# Reshaping a nanobody against UPF0346 protein FD40_GL000604

A tyrosine sits on a helical surface crowded with aspartates and glutamates. That surface belongs to our target, the UPF0346 protein FD40_GL000604 from Bacilli, and the binder facing it is a nanobody.

Target sequence: MRQSFYQYLMTLRNPDSHTMIAEFANNAFNDQYFPKQMQDYEELSNYLELNGSYLPNMDVFDEAYRMYLDKMN

Starting nanobody: QVQLQESGGGLVMTGGSLRLSCAVSGRTDSIRILAWFRQAPGKEREFVSGMNLFVGITYSADSVKDRFTISRDKTKNTVYLQMNSLKPEDTAVYYCAARLYGGSGYKRSPDGYNYWGQGTQVTVSS

A model of the two together, with the target as the first chain:
Amino acid sequence: MRQSFYQYLMTLRNPDSHTMIAEFANNAFNDQYFPKQMQDYEELSNYLELNGSYLPNMDVFDEAYRMYLDKMN
Amino acid sequence: QVQLQESGGGLVMTGGSLRLSCAVSGRTDSIRILAWFRQAPGKEREFVSGMNLFVGITYSADSVKDRFTISRDKTKNTVYLQMNSLKPEDTAVYYCAARLYGGSGYKRSPDGYNYWGQGTQVTVSS
């Protein structure tokens, strides 16, 4: 059963958490243009490099994406 | 400090193949991405192919993704670019580059990379 990156990221939301991953998830929830069906790393990375001002750096995305890959194993 | 040294360039016929090597040394534990760029005469340095060492994913420019493959030998701290079906427009100086953890700038832009090799010339004749 395949899950999109966005679907996985939404499972990491925690409004009471201040971790960088939880904050990414919360901000992505509020990003109405987030490509919710996209699974490809490079396409997501390109979107976030251009539109993800809410990330402190792209290392946070890389960590979340690594967790997504580990989940889909 | 990270040191990068390319090798394997040369003259090759259209349709031929080459494998470039980049030896990586120094403080390698902070490297997030290893990538190849190229620069043809009179043109800007452009992204060719990259490997995100943390995520474990490779990616390439659309113009080469069917023909070029990036790979790595961890035991030798060496990254490779296998170039197949070479065309005259692939003629350029090829550079190995490293982006560190915590880096800024776009992954496909030269300003996203902290360390560079000296380059190796690839010439594709018709």

All structures here are computed, and every verdict on binding comes from a prediction about the interface, not a measurement. Residues are numbered sequentially along each chain, not by an antibody scheme.

At the start, the nanobody's CDR2 loop covers that tyrosine, target Tyr41, and the helix running from Asp62 to Arg66. CDR1 reaches target Asp59 and Asp62, while CDR3 meets target Asp59 and the stretch from Glu42 to Leu50. Each design below is made from the best one so far, the incumbent, and compared with it. Changes are always in the binder.

## Tyr101Arg

Q: What does Tyr101Arg do in CDR3?

A: It is predicted to bind better and becomes the incumbent. The tyrosine rests against target Asp59, which the arginine only grazes. Elsewhere, binder Arg99 gains a salt bridge to target Glu49 and binder Gly103 a backbone hydrogen bond to target Met58, while binder Val55 loses its backbone bond to target Arg66. Extra positive charge may suit this acidic surface.

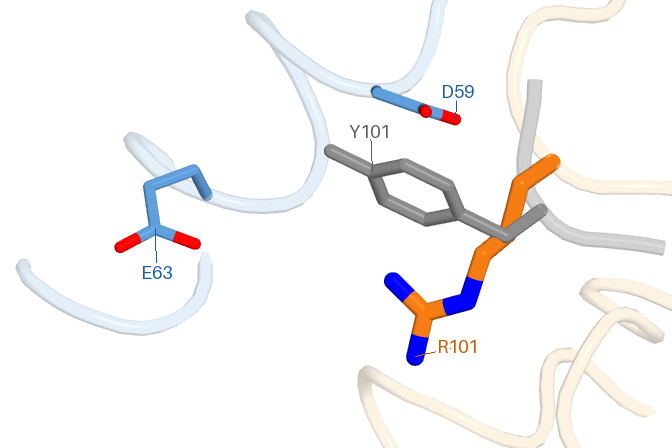
Tyr101Arg, with the old side chain gray, the new one orange, and target Asp59 and Glu63 blue. These views use one predicted model apiece and draw its polar contacts as dashes; the description keeps to bonds found in a majority of the models.

## Arg99Tyr + Arg108Glu

Q: What if CDR3 trades two arginines for tyrosine and glutamate?

A: The design scores about level with the incumbent, which stays. Salt bridges to target Glu49 and Glu42 disappear, and the new Glu108 sits near Glu42's like charge. Binder Arg32 gives up its bridge to target Asp59 but picks up Tyr41, Glu49 and Met58, which may compensate.

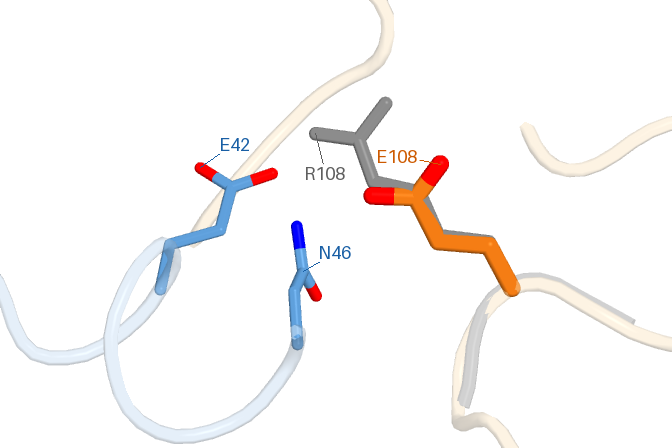
Arg108Glu beside target Glu42 and Asn46.

## Tyr106Lys

Q: How does lysine compare with tyrosine at CDR3 position 106?

A: The change is expected to help and is carried forward. The tyrosine lies across target Asn46, Glu49 and Leu50, whereas lysine keeps only Glu49, whose charge it plausibly complements. Binder Arg32 also switches from target Asp62 to Glu63, binder Val55 regains its backbone bond, and the recently gained bonds of binder Arg99 and Gly103 lapse.

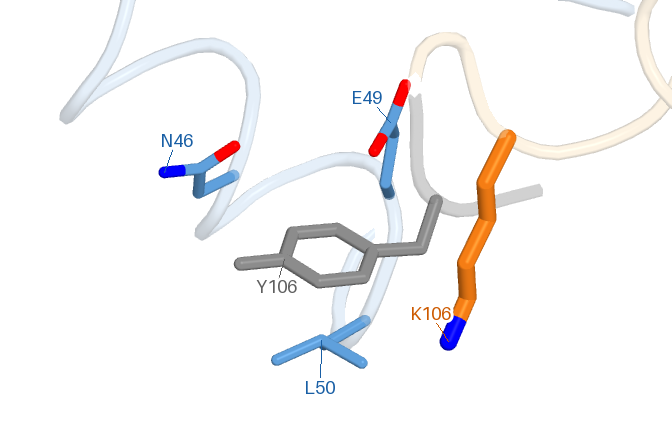
Tyr106Lys with target Asn46, Glu49 and Leu50.

## Asn52Arg + Lys107Ile

Q: What follows from adding a charge to CDR2 and removing one from CDR3?

A: This design is predicted to bind far worse. In the incumbent, binder Asn52 hydrogen-bonds to target Tyr41 and Asp62, and binder Lys107 bonds to target Ser45, Asn46 and Glu49. With both replaced, the nanobody cannot be placed reliably. Isoleucine lacks lysine's polar tip and arginine may crowd its site, so either could be responsible.

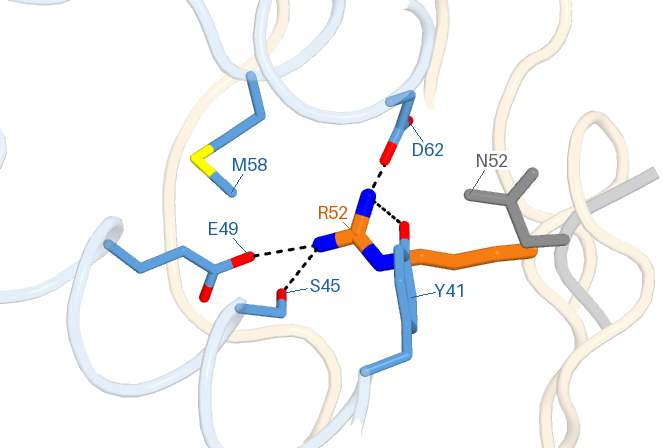
Asn52Arg among target Tyr41, Ser45, Glu49, Met58 and Asp62.

## Phe54Gln + Gly102Asp

Q: How do polar replacements fare at CDR2 position 54 and CDR3 position 102?

A: Together they score far below the incumbent. Binder Phe54 normally leans on target Asp62, Glu63 and Arg66, while binder Gly102 makes a backbone hydrogen bond to target Asp59. No dependable model of the new complex emerges. Lost packing and repulsion from Asp59 are both plausible causes.

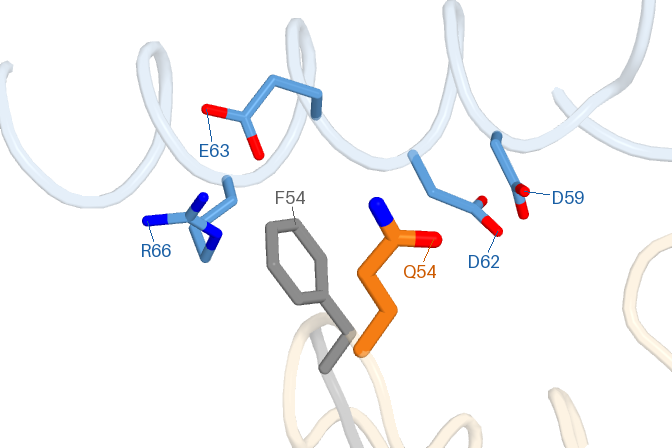
Phe54Gln near target Asp59, Asp62, Glu63 and Arg66.

## Phe54Leu + Gly102Glu

Q: What about leucine and glutamate at those same positions?

A: The pair is predicted to destabilize the complex greatly. Its geometry becomes too uncertain to trace the old packing or backbone bond. Leucine keeps position 54 hydrophobic, so suspicion leans toward an acid beside target Asp59, but this design cannot separate the changes.

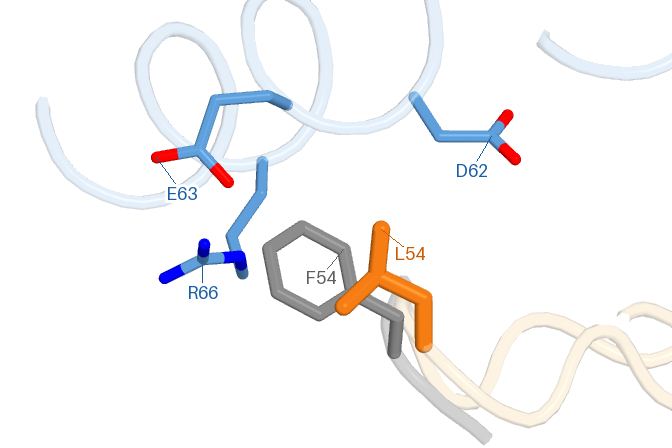
Phe54Leu with target Asp62, Glu63 and Arg66.

## Arg108Met

Q: What happens when CDR3's Arg108 alone becomes methionine?

A: The change is expected to hurt. A salt bridge to target Glu42 dwindles to a glancing contact, and binder Arg32 moves from target Glu63 to Asp62. The Glu42 bridge probably contributes, though the earlier tie with Arg99Tyr + Arg108Glu suggests its loss can be offset.

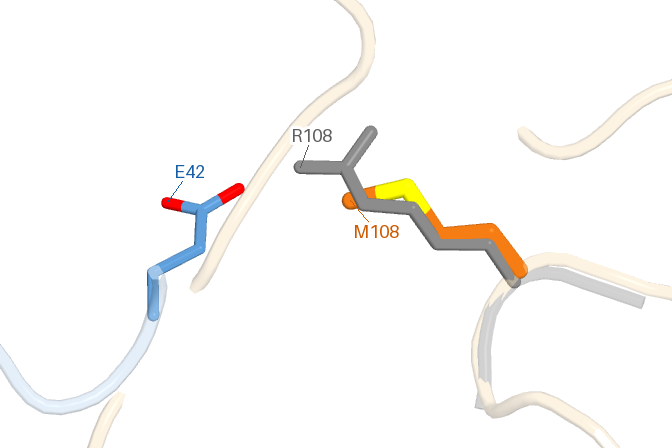
Arg108Met opposite target Glu42.

## Val55Thr

Q: How does threonine do in place of CDR2's similarly shaped Val55?

A: It scores below the incumbent. Valine nestles against target Tyr41, Asp62 and Tyr65 and makes a backbone bond to Arg66. Threonine retains only the Asp62 contact. Its hydroxyl likely suits the aromatic patch less well than a methyl group does.

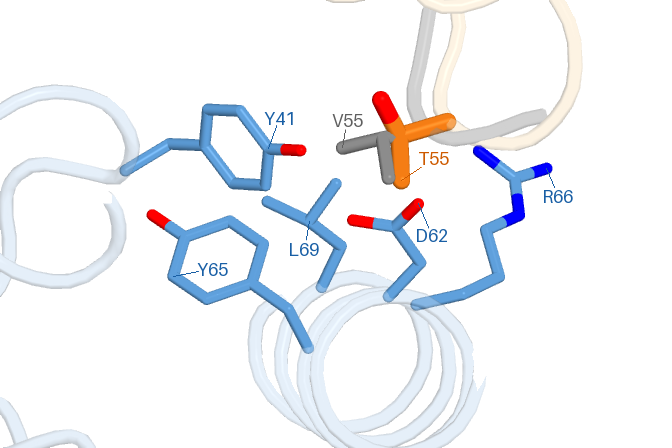
Val55Thr amid target Tyr41, Asp62, Tyr65, Arg66 and Leu69.

## Gly102Leu

Q: What does an uncharged side chain do at CDR3 position 102?

A: The design is predicted to bind much worse. Glycine's backbone bond to target Asp59 gives way to a complex with no settled arrangement. Aspartate, glutamate and leucine have now all accompanied steep drops here, suggesting a need for glycine's small size or flexibility, whatever the charge.

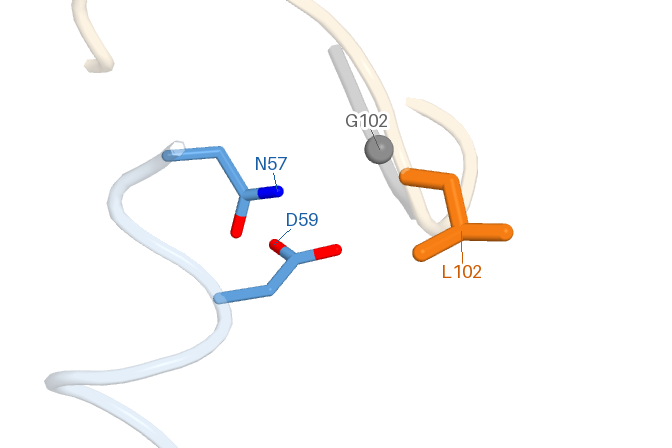
Gly102Leu next to target Asn57 and Asp59.

## Phe54Gly

Q: And if CDR2 position 54 becomes glycine?

A: That is expected to hurt badly. No side chain remains to cover target Asp62, Glu63 and Arg66, and the nanobody's placement becomes uncertain. Even charged residues have carbon-rich stems, and packing against these appears to matter.

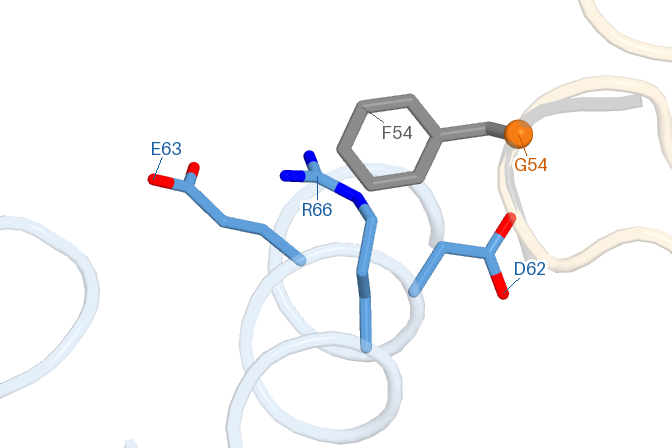
Phe54Gly facing target Asp62, Glu63 and Arg66.

## Arg32Asn

Q: What is the effect of asparagine at CDR1 position 32?

A: It is predicted to destabilize the complex. Arginine forms salt bridges with target Asp59 and Glu63, whereas the shorter, neutral asparagine merely brushes Asp59 and Asp62. Binder Lys107 also loses its bridge to target Glu49. Both reach and charge probably count.

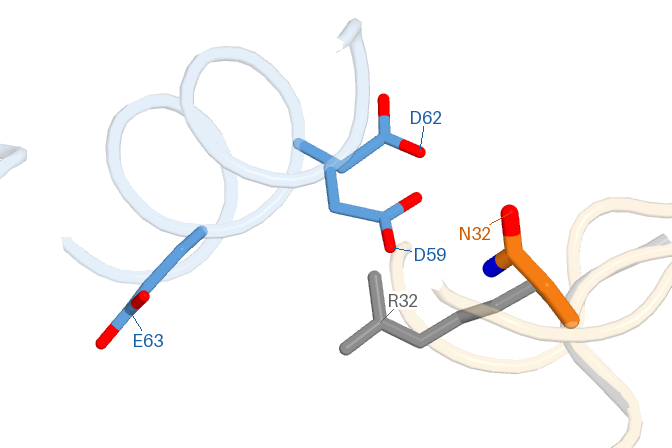
Arg32Asn with target Asp59, Asp62 and Glu63.

## Arg32Asn + Arg108Leu

Q: How does that change fare alongside leucine at CDR3 position 108?

A: The combination scores far below the incumbent. Neither replacement can form the arginines' salt bridges to target Asp59, Glu63 and Glu42, and no trustworthy arrangement is found. The losses may add up, although Arg108Leu is not tested alone.

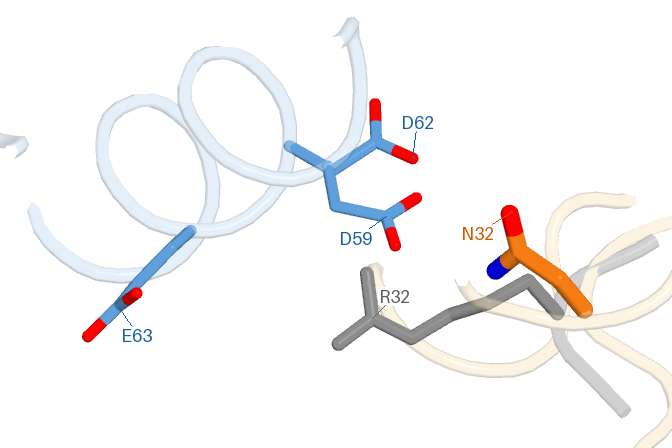
Arg32Asn in the paired design, near target Asp59, Asp62 and Glu63.

## Phe54Arg

Q: What does arginine bring to CDR2 position 54?

A: This nanobody is predicted to bind far worse. The ring's packing on target Asp62, Glu63 and Arg66 has no clear successor, since the complex cannot be modelled with confidence. Despite the nearby acids, this spot seems to prefer hydrophobic bulk, and target Arg66 may repel the added charge.

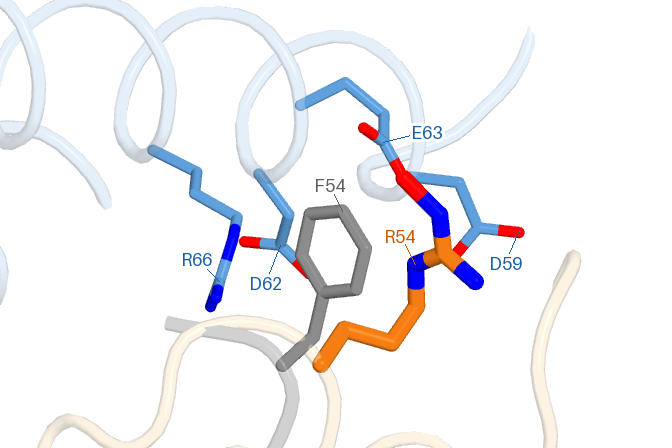
Phe54Arg beside target Asp59, Asp62, Glu63 and Arg66.

## Asn52Ile

Q: What comes of swapping CDR2's polar Asn52 for isoleucine?

A: The swap is predicted to stabilize the complex, giving a new incumbent. Hydrogen bonds to target Tyr41 and Asp62 are exchanged for packing against Tyr41. Binder Arg32 leaves target Asp59 and Glu63 to bridge with Asp62, hydrogen-bond to Tyr41 and rest on Met58. The gain could come from covering the ring, repositioning the arginine, or both.

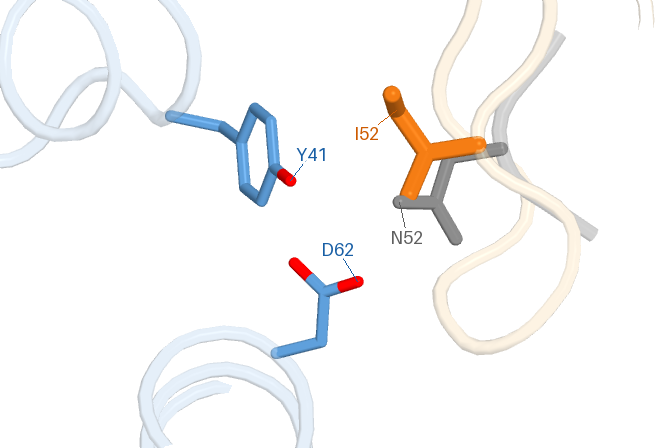
Asn52Ile with target Tyr41 and Asp62.

## Gly103Ile + Gly105Tyr

Q: How does CDR3 respond when two glycines receive large side chains?

A: The result scores far below the incumbent. Tyr105 presses against target Glu49, which glycine hardly reaches, but Ile103 loses the incumbent's backbone bond to target Met58 and finds no lasting partner. The loop may need glycine's flexibility, though neither change is isolated.

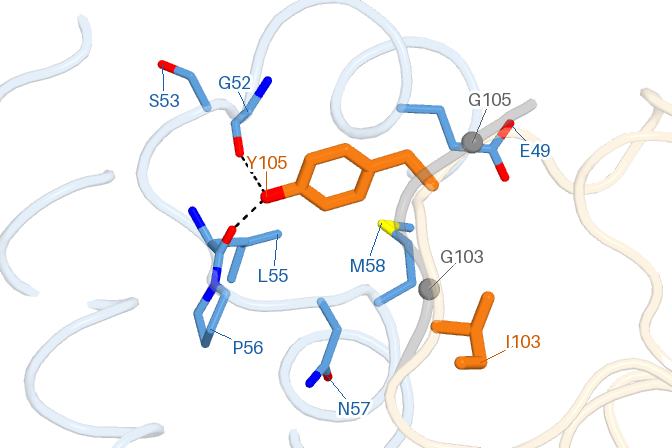
Gly103Ile + Gly105Tyr near target residues including Glu49, Asn57 and Met58.

## Phe54Leu + Arg99Leu

Q: What do leucines do at CDR2 position 54 and CDR3 position 99?

A: The design is predicted to bind better, and both changes are kept. Leu54 preserves the packing on target Asp62, Glu63 and Arg66, while position 99 has no persistent target contact before or after. Binder Val55 shifts from target Asp62 to Tyr65 and Leu69, and binder Lys106 settles against target Glu49. Binder Tyr59 and Gly103 lose their respective contacts with target Glu42 and Met58.

Neither leucine can claim the credit alone. Still, leucine's fit at 54 points to Gly102Glu as the likelier problem in their earlier pairing.

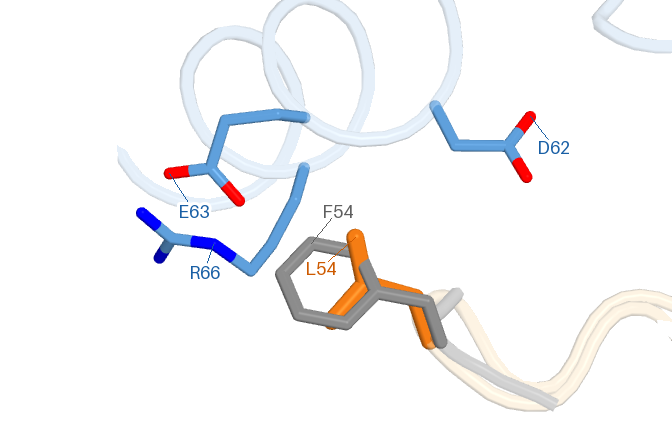
Phe54Leu against target Asp62, Glu63 and Arg66.

## Gly56Asp

Q: What does aspartate do at CDR2 position 56?

A: It is expected to make little difference, so the incumbent stands. Neither glycine nor aspartate holds a contact with the target, which may be why the added charge is tolerated.

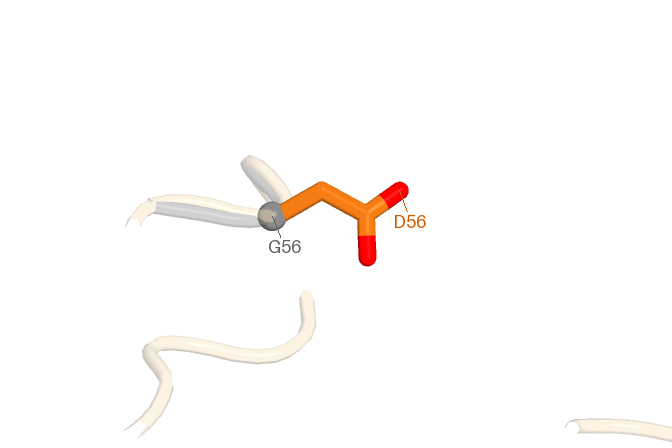
Gly56Asp, with no target residue close enough to draw.

## The final design

The best design carries Asn52Ile + Phe54Leu + Arg99Leu + Tyr101Arg + Tyr106Lys. It is predicted to bind far better than the starting nanobody, and its interface is modelled with confidence.

Final sequence: QVQLQESGGGLVMTGGSLRLSCAVSGRTDSIRILAWFRQAPGKEREFVSGMILLVGITYSADSVKDRFTISRDKTKNTVYLQMNSLKPEDTAVYYCAALLRGGSGKKRSPDGYNYWGQGTQVTVSS

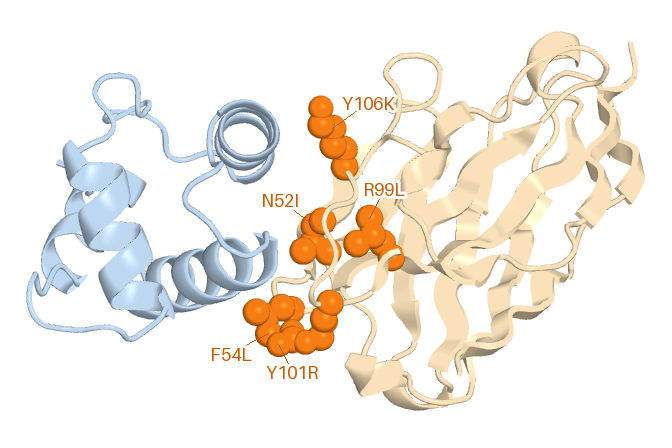
The whole final complex, with the target pale blue, the binder pale orange, and side chains that differ from the start as orange spheres.

## What this target wants

The predictions favor a hydrophobic CDR2. Binder Ile52, Val55 and Ile57 gather on target Tyr41, with the latter two also reaching Tyr65. Binder position 54 does best with a substantial nonpolar side chain, leucine or phenylalanine, across target Asp62, Glu63 and Arg66.

Around that patch, they favor long, positive side chains. Binder Arg32, Lys107 and Arg108 form salt bridges with target Asp62, Glu49 and Glu42 respectively, although Lys107 is never changed alone. Binder Arg101 and Lys106 lie against target Asp59 and Glu49.

The predictions also favor keeping binder Gly102, whose backbone bonds to target Asp59. They argue against enlarging binder positions 103 and 105 together, placing glycine or arginine at 54 or threonine at 55, and neutralizing Arg32 or Arg108.